# Reading substitutions in a nanobody against FliS

The target is the bacterial flagellar secretion chaperone FliS: MKDGYTAYQTANIDTADQGKLILIAYDVAIKHCRLALEIFADRTKAEERTKHLFKVQDAVAELMGALRLDVGDIAKNLYRLYEYMNWRLVNAGIKQKPEHVQEVLGYLTDLRGAWKDAVESIKAQKKVSMDNGQPASIAVSG

The starting nanobody, numbered sequentially along its chain, is: QVQLVETGGGLVQPGGSLRLSCTASGFIFEITIATWYRQAPGKQRELVAVINVVKNEANYTDSVRGRFTISRDNTKNMVYLQMNSLKPEDTAVYYCNVNVIRSWGQGTQVTVSS

In silico complex, binder last:
């Protein structure tokens, strides 16, 4: 998933702020997947379920729009995965299939974890560079 | 900058037909998922139809199944909704989307009345 983090980097280097925004989008998507699942079988709450599914789709669309597809195949593969997630979410609404939402929630949770690790790794590298007052150096340990 | 433009709406009598068109200008990816939504006054936007072009699979909400057909013209970057046997409850503004992007068009009004 290190290459997935590269897929979101831009030439206007503020990767920590972009990393935080990406994590927020995942958190919004995950939250609304869970909320939709909690009420999925309740026919009196179908309209509320639909609102949650739209919020998941909006957050996934934000993740898709942030991708830099010019940086290689990894960004294109993430875009295809987001397309698949959207397909499942749309069909979850039409076919009333909570298992589609559960599948998407699984992907989002895994991706968020990997993205969090990548963001924290970049922050650690920035902190070492700032503390030393020099460009980042290779730390050798035995 | 992706712009979605819906056309083909109008006033039609019950039992009539309309064909809606959707153009996605500025969209640089292949359309793999296309959707149509509709919104009646005072109602939430609802999904009507979806097509996955790669899987060649289309799905429809129960209220339109058998009457509406979603399709795509790959060569013109166009998405269509063929609407047959129209009913007054089909009255709404219709919106398309491609690959479930954040952008929305102005929609096209469909009015079914005697």
């Amino acid at each position: 998933m290190k290459d997935g983090y590269t897929a979101y980097q831009t030439a206007n280097i503020d990767t920590a702020d972009q990393g935080k925004l990406i994590l927020i989008a995942y958190d919004v998507a995950i939250k609304h997947c869970r909320l939709a699942l909690e009420i999925f079988a309740d026919r009196t709450k179908a309209e509320e379920r639909t609102k949650h599914l739209f919020k998941v789709q909006d957050a996934v669309a934000e993740l898709m729009g942030a991708l830099r597809l010019d940086v290689g195949d990894i960004a294109k593969n993430l875009y295809r995965l987001y397309e698949y997630m959207n397909w499942r979410l749309v069909n979850a609404g039409i076919k009333q299939k909570p298992e589609h939402v559960q599948e998407v929630l699984g992907y989002l949770t895994d991706l968020r974890g990997a993205w969090k690790d990548a963001v924290e790794s970049i922050k650690a590298q920035k902190k070492v560079s700032m503390d030393n007052g020099q460009p980042a150096s290779i730390a050798v340990s035995g | 900058q992706v712009q979605l433009v819906e056309t083909g709406g109008g006033l039609v009598q019950p039992g009539g037909s309309l064909r809606l068109s959707c153009t996605a200008s500025g969209f640089i990816f292949e359309i793999t998922i296309a959707t149509w939504y509709r919104q009646a006054p005072g109602k939430q936007r609802e999904l009507v139809a979806v097509i996955n072009v790669v899987k060649n699979e289309a799905n429809y909400t129960d209220s339109v199944r058998g009457r509406f057909t979603i399709s795509r013209d790959n060569t013109k970057n166009m998405v269509y909704l063929q609407m047959n046997s129209l009913k007054p409850e089909d009255t709404a503004v219709y919106y398309c989307n491609v690959n479930v992007i954040r952008s929305w068009g102005q929609g096209t009004q469909v009015t079914v009345s005697s």

All structures and binding outcomes here are model predictions, and experiments might show something different.

## 1. Phe29Asp + Ile33Lys

Both positions lie in the nanobody's CDR1. In the starting design, our first reference, Phe29 rests against FliS Leu69 and Tyr79, and Ile33 against FliS Glu83 and Trp87. Is it true that Phe29Asp + Ile33Lys would impair recognition of the target?

Prediction: True, recognition would be greatly impaired.

The candidate has no reliable binding pose. Putting charges against leucine and aromatic rings probably sacrifices hydrophobic contact, though either substitution could be responsible. The reference stays.

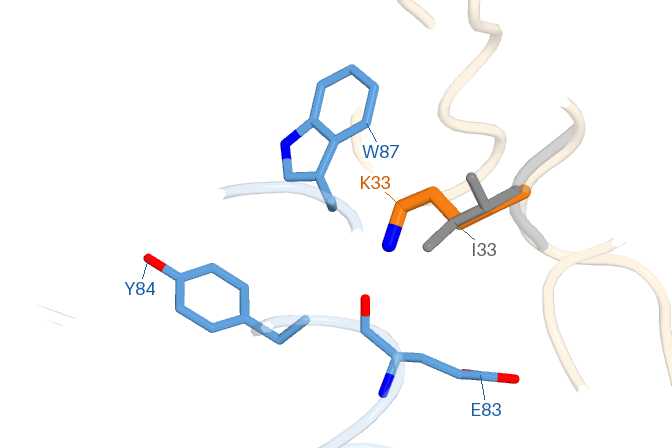
Ile33Lys laid onto the reference pose near FliS Glu83, Tyr84 and Trp87, with the old side chain gray, the new one orange and target residues blue. These views use one predicted model apiece and draw its polar contacts as dashes; the discussion ignores those that don't recur across predictions.

## 2. Asn59Glu

In CDR2, Asn59 hydrogen-bonds to FliS Asn91 and touches FliS Ile94. Can Asn59Glu be regarded as beneficial for engaging the target?

Prediction: No, it is highly detrimental.

No convincing complex emerges, and the substitution is dropped. Glutamate is longer than asparagine, carries a charge and cannot donate a hydrogen bond, so it plausibly fits poorly beside Asn91.

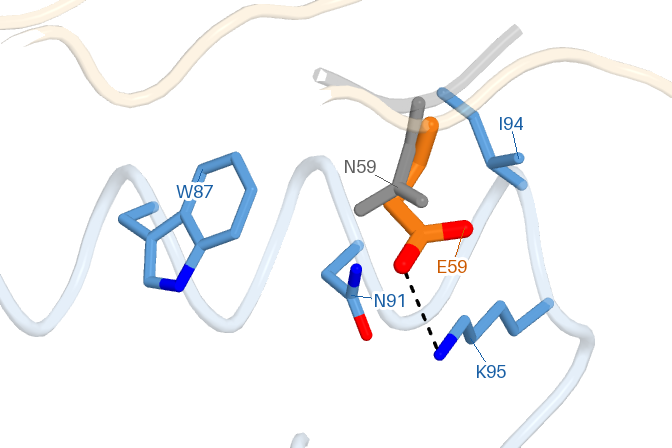
Asn59Glu with FliS Trp87, Asn91, Ile94 and Lys95.

## 3. Val50Ile + Lys55Thr

Also in CDR2, Val50 sits against FliS Trp87 and Val90, while Lys55 only grazes that tryptophan. Is Val50Ile + Lys55Thr harmful or helpful to the complex?

Prediction: Very harmful.

The nanobody's placement becomes uncertain. Isoleucine's extra carbon may crowd a snug site, but the loss of lysine could also matter. Neither substitution is kept.

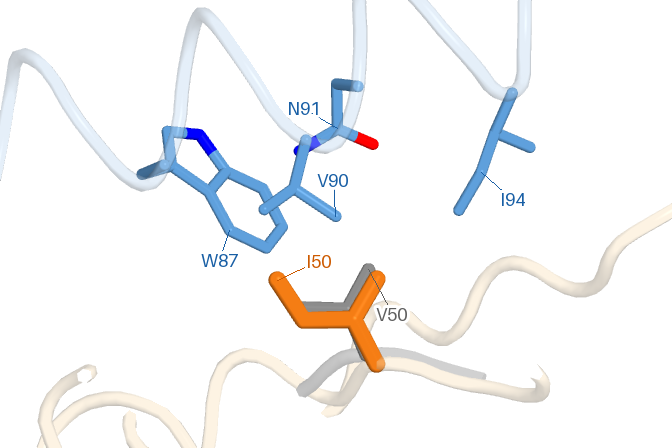
Val50Ile with FliS Trp87, Val90, Asn91 and Ile94.

## 4. Val54Lys

Val54 belongs to CDR2 and makes no persistent contact with FliS. How does the Val54Lys candidate fare against the target compared with the reference?

Prediction: It fares better.

Lys54 makes no lasting contact either. Elsewhere, the nanobody's Asn59 now touches FliS Lys95, and its Ile33 loses touch with FliS Glu83. These shifts do not clearly explain the gain, although lysine may suit an exposed loop better than valine does. This candidate becomes the reference.

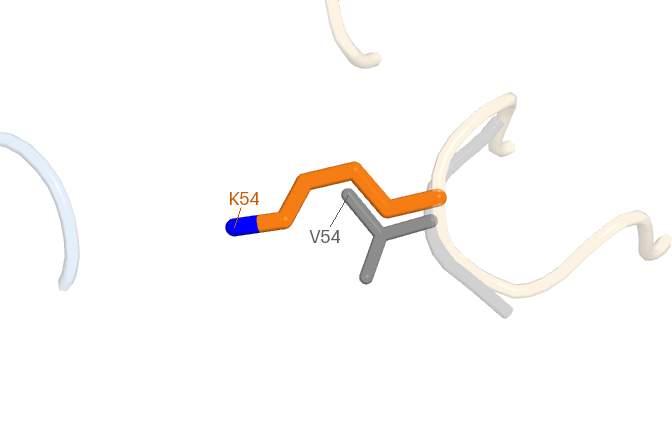
Val54Lys, with no FliS residue near enough to be drawn.

## 5. Thr35Ala

Thr35, at the end of CDR1, leans on FliS Val90. Is it true that Thr35Ala would impair recognition?

Prediction: True, recognition would suffer severely.

Ala35 no longer holds steady contact with the target, and the nanobody's Lys55 slips off FliS Trp87. The likely lesson is that position 35 needs enough bulk to reach Val90. Threonine stays in the reference.

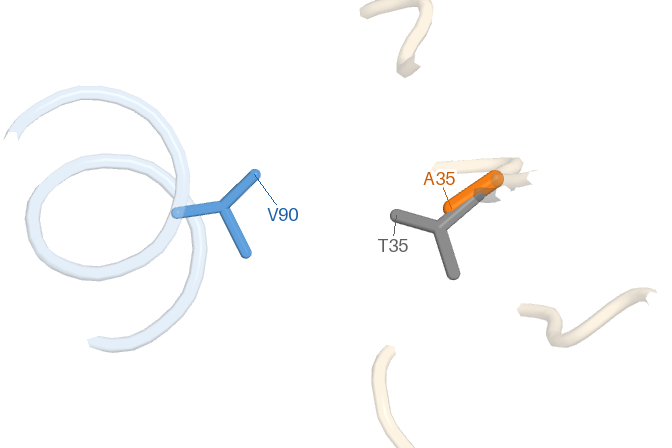
Thr35Ala with FliS Val90.

## 6. Asn52Ser + Ile101Leu

Asn52 in CDR2 lies against FliS Trp87, and Ile101 in CDR3 just brushes FliS Ala61. Can Asn52Ser + Ile101Leu be considered beneficial for engagement?

Prediction: No, it is strongly detrimental.

There is no dependable pose to inspect. Serine may cover less of the tryptophan, or leucine's different branching may disturb CDR3. The two effects cannot be separated, and both substitutions are discarded.

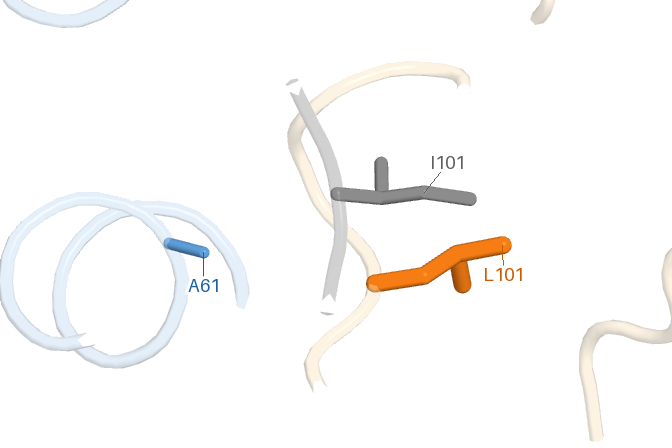
Ile101Leu with FliS Ala61.

## 7. Phe29Leu + Val100Asn

In the current reference, Phe29 touches FliS Leu69, Lys76 and Tyr79. Val100, in CDR3, sits against FliS Gln57 and Asn86. Does Phe29Leu + Val100Asn harm or help the complex?

Prediction: It helps.

Leu29 gives up Lys76 but retains Leu69 and Tyr79. Asn100 stays against Asn86 and forms a hydrogen bond to the backbone of Gln57. The nanobody's framework Tyr37 also gains a hydrogen bond to Gln57, and its Ile33 returns to FliS Glu83.

An amide plausibly suits these polar neighbors better than valine, while leucine preserves the hydrophobic contact at position 29. Credit belongs to the pair, which enters the reference together.

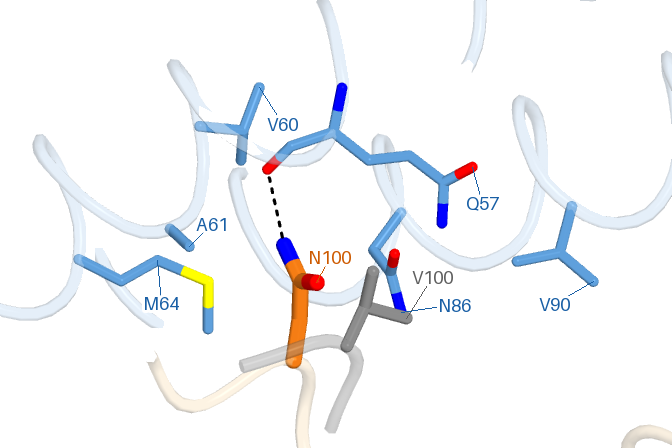
Val100Asn with FliS Gln57, Val60, Ala61, Met64, Asn86 and Val90.

## 8. Ile33Val + Val53Ala

Ile33 spans FliS Glu83 and Trp87, whereas Val53 in CDR2 has no regular partner on the target. How does Ile33Val + Val53Ala compare with the reference?

Prediction: It fares much worse.

Val33 still reaches Trp87 but misses Glu83, and Ala53 remains out of contact. Shortening position 33 may loosen the fit, though Val53 could also be supporting its own loop. The reference is unchanged.

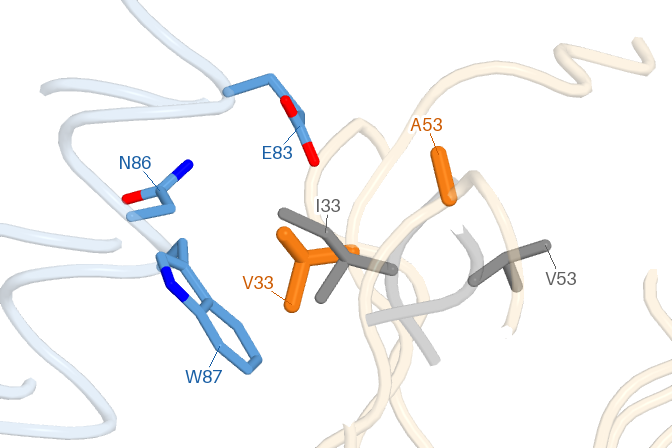
Ile33Val + Val53Ala, shown with FliS Glu83, Asn86 and Trp87.

## 9. Ile28Thr + Thr35Ile

Within CDR1, Ile28 has no sustained contact with the target, and Thr35 meets FliS Val90. Is it true that Ile28Thr + Thr35Ile would impair recognition?

Prediction: Not true; recognition would improve.

Thr28 likewise has no steady partner. Ile35 keeps the Val90 contact, and the nanobody's Asn100 now also touches FliS Met64. A larger nonpolar side chain probably fills the space by Val90 better, consistent with alanine's poor showing here. Thr28 may contribute too, and both are carried forward.

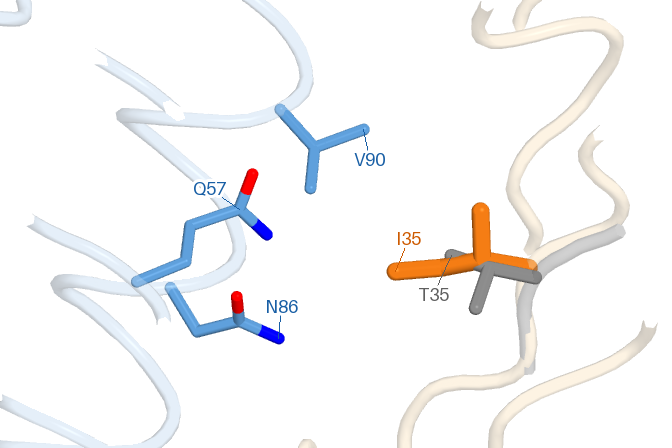
Thr35Ile with FliS Gln57, Asn86 and Val90.

## 10. Asn52Asp + Asn59Asp

Asn52 rests on FliS Trp87, while Asn59 hydrogen-bonds to FliS Asn91 and touches FliS Lys95. Would Asn52Asp + Asn59Asp benefit engagement of the target?

Prediction: No, it would be very detrimental.

Asp52 remains on Trp87. Asp59 touches FliS Ile94 and forms a salt bridge with Lys95, but the bond to Asn91 disappears. The nanobody's Lys55 and Glu57 both leave Trp87, and its Ile33 loses FliS Glu83 as its Thr32 settles closer against that residue.

The salt bridge apparently cannot offset the lost hydrogen bond and the thinner cover over the tryptophan. The reference keeps both asparagines.

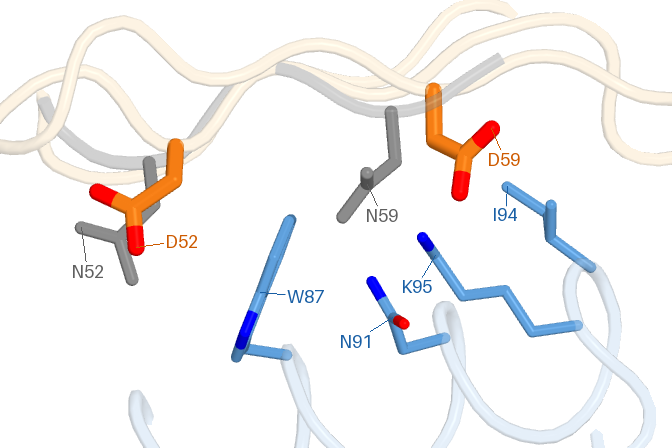
Asn52Asp + Asn59Asp with FliS Trp87, Asn91, Ile94 and Lys95.

## 11. Ile33Arg + Arg102Ser

Ile33 contacts FliS Glu83 and Trp87. Arg102, in CDR3, lies along FliS Ala61, Glu62 and Gly65, forming a salt bridge with Glu62. Is Ile33Arg + Arg102Ser harmful or helpful?

Prediction: Severely harmful.

No trustworthy pose is found. Serine cannot make the salt bridge, and arginine may be too long and polar for position 33, despite the nearby glutamate. Either could account for the result, and neither is retained.

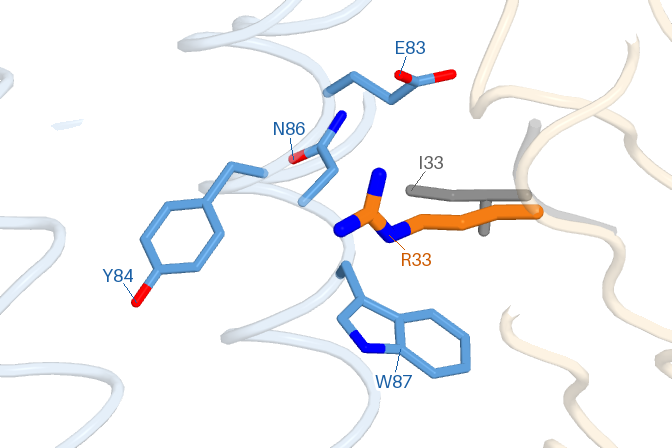
Ile33Arg with FliS Glu83, Tyr84, Asn86 and Trp87.

## 12. Thr32Ser

Thr32 in CDR1 makes a hydrogen bond to FliS Glu83. How does Thr32Ser fare relative to the reference?

Prediction: It fares about equally.

Ser32 preserves the bond. Both residues offer a hydroxyl at the same reach, suggesting that threonine's methyl group adds little. With no clear gain, the reference keeps Thr32.

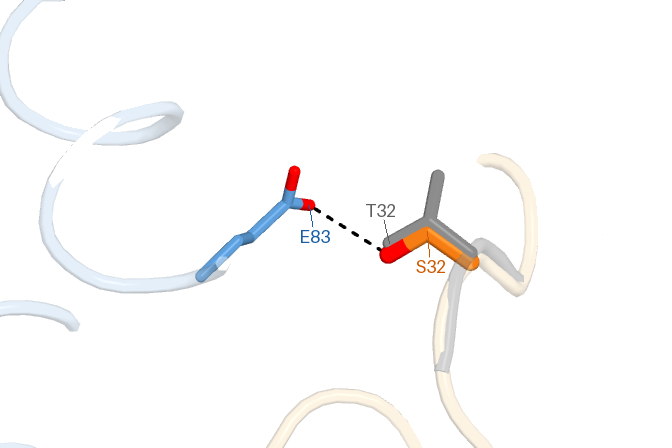
Thr32Ser with FliS Glu83.

## 13. Leu29Phe + Asn59Gln

Leu29 sits against FliS Leu69 and Tyr79, and Asn59 bonds to FliS Asn91 while touching FliS Lys95. Is it true that Leu29Phe + Asn59Gln would impair recognition?

Prediction: True, recognition would be badly impaired.

The candidate lacks a well-defined pose and is set aside. Earlier references accommodated Phe29, so suspicion falls more on Gln59, although it is not tested alone. Glutamine keeps the amide but extends it by a carbon, perhaps too far for Asn91.

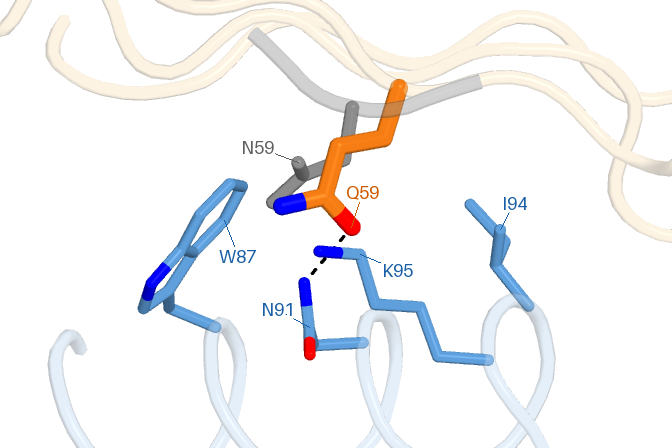
Asn59Gln with FliS Trp87, Asn91, Ile94 and Lys95.

## 14. Val50Tyr + Asn59Trp

Val50 now nestles among FliS Trp87, Val90 and Ile94, close to where Asn59 meets FliS Asn91 and Lys95. Can Val50Tyr + Asn59Trp be regarded as beneficial?

Prediction: No, it is deeply detrimental.

The nanobody finds no credible position on FliS. Large rings probably overfill a site that accommodates small side chains, and tryptophan also removes the amide that bonded to Asn91. The reference stands.

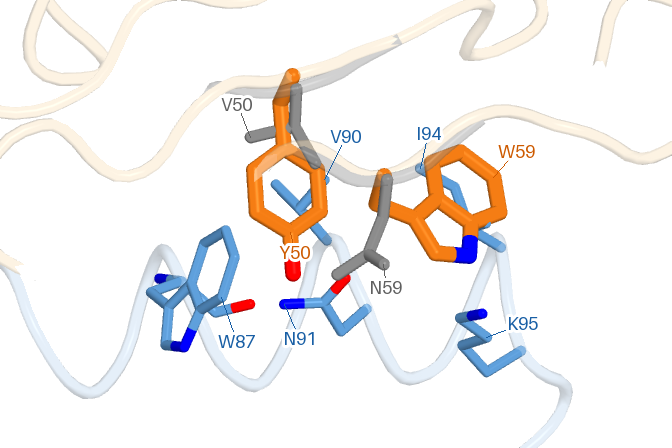
Val50Tyr + Asn59Trp laid onto the reference pose, with FliS Trp87, Val90, Asn91, Ile94 and Lys95.

## 15. Thr32Asn + Val50Leu

Thr32 hydrogen-bonds to FliS Glu83, and Val50 contacts FliS Trp87, Val90 and Ile94. Does Thr32Asn + Val50Leu harm or help the complex?

Prediction: It does great harm.

Asn32 maintains the bond to Glu83, and the nanobody's Asn99 gains one to the same residue. Leu50 holds Trp87 and Val90 but loses Ile94. Every candidate that enlarges position 50 does poorly, hinting at a shape mismatch, though each carries a second substitution. This pair is not adopted.

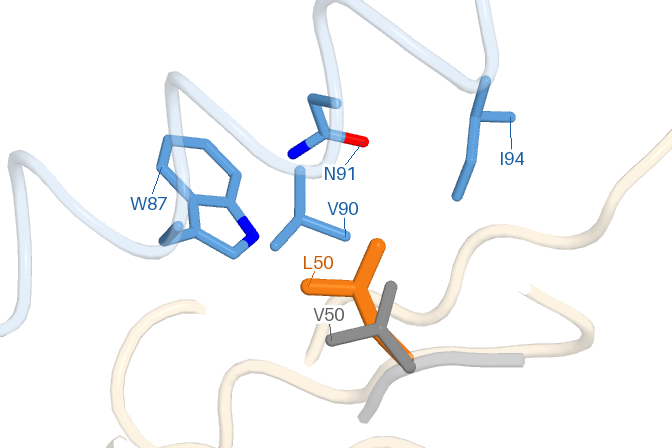
Val50Leu with FliS Trp87, Val90, Asn91 and Ile94.

## The best design

Candidate 9 is the best overall, carrying Ile28Thr + Phe29Leu + Thr35Ile + Val54Lys + Val100Asn. It is predicted to bind far better than the starting nanobody, with a confidently modelled interface.

Its sequence is: QVQLVETGGGLVQPGGSLRLSCTASGFTLEITIAIWYRQAPGKQRELVAVINVKKNEANYTDSVRGRFTISRDNTKNMVYLQMNSLKPEDTAVYYCNVNNIRSWGQGTQVTVSS

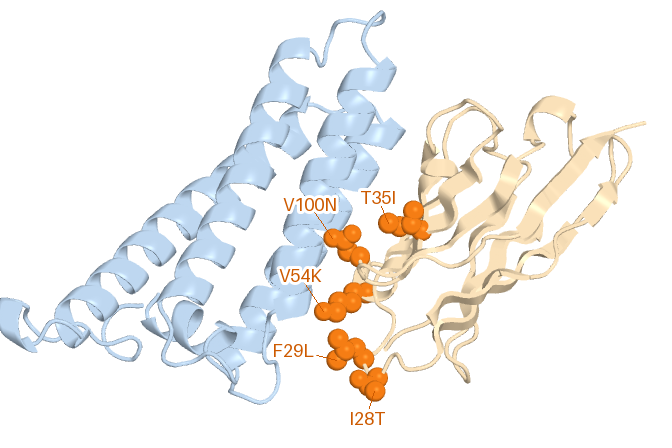
The whole final complex, with FliS pale blue, the nanobody pale orange and the side chains that differ from the start as orange spheres.

## What FliS wants from a binder

The predictions favor close, well-sized packing on the helical surface bearing FliS Trp87, Val90 and Ile94. The nanobody covers it with aliphatic side chains at Ile33, Ile35, Leu47 and Val50, while Asn52, Lys55 and Glu57 gather around the tryptophan. Beyond this patch, nanobody Leu29 supplies hydrophobic contact to FliS Leu69 and Tyr79. Framework residues also participate, with Tyr37 against FliS Phe54 and Gln44 bonding to the backbone of FliS Glu47.

For polar contacts, the predictions favor side chains of the appropriate reach: threonine or serine at 32 for FliS Glu83, asparagine at 59 for FliS Asn91, asparagine at 100 for the backbone of FliS Gln57, and arginine at 102 for FliS Glu62. Polar residues suit the peripheral positions 28 and 54, even though Lys54 ends up near the like-charged FliS Arg80.

The clearest things to avoid, each predicted from a single substitution, are alanine at 35 and glutamate at 59. Paired substitutions also argue, less directly, against any other replacement tried for Asn59, enlarging Val50, shortening or charging Ile33, charging position 29, and replacing Asn52 or Arg102. In these models, a new salt bridge or hydrogen bond is no assurance of improvement when the surrounding fit is lost.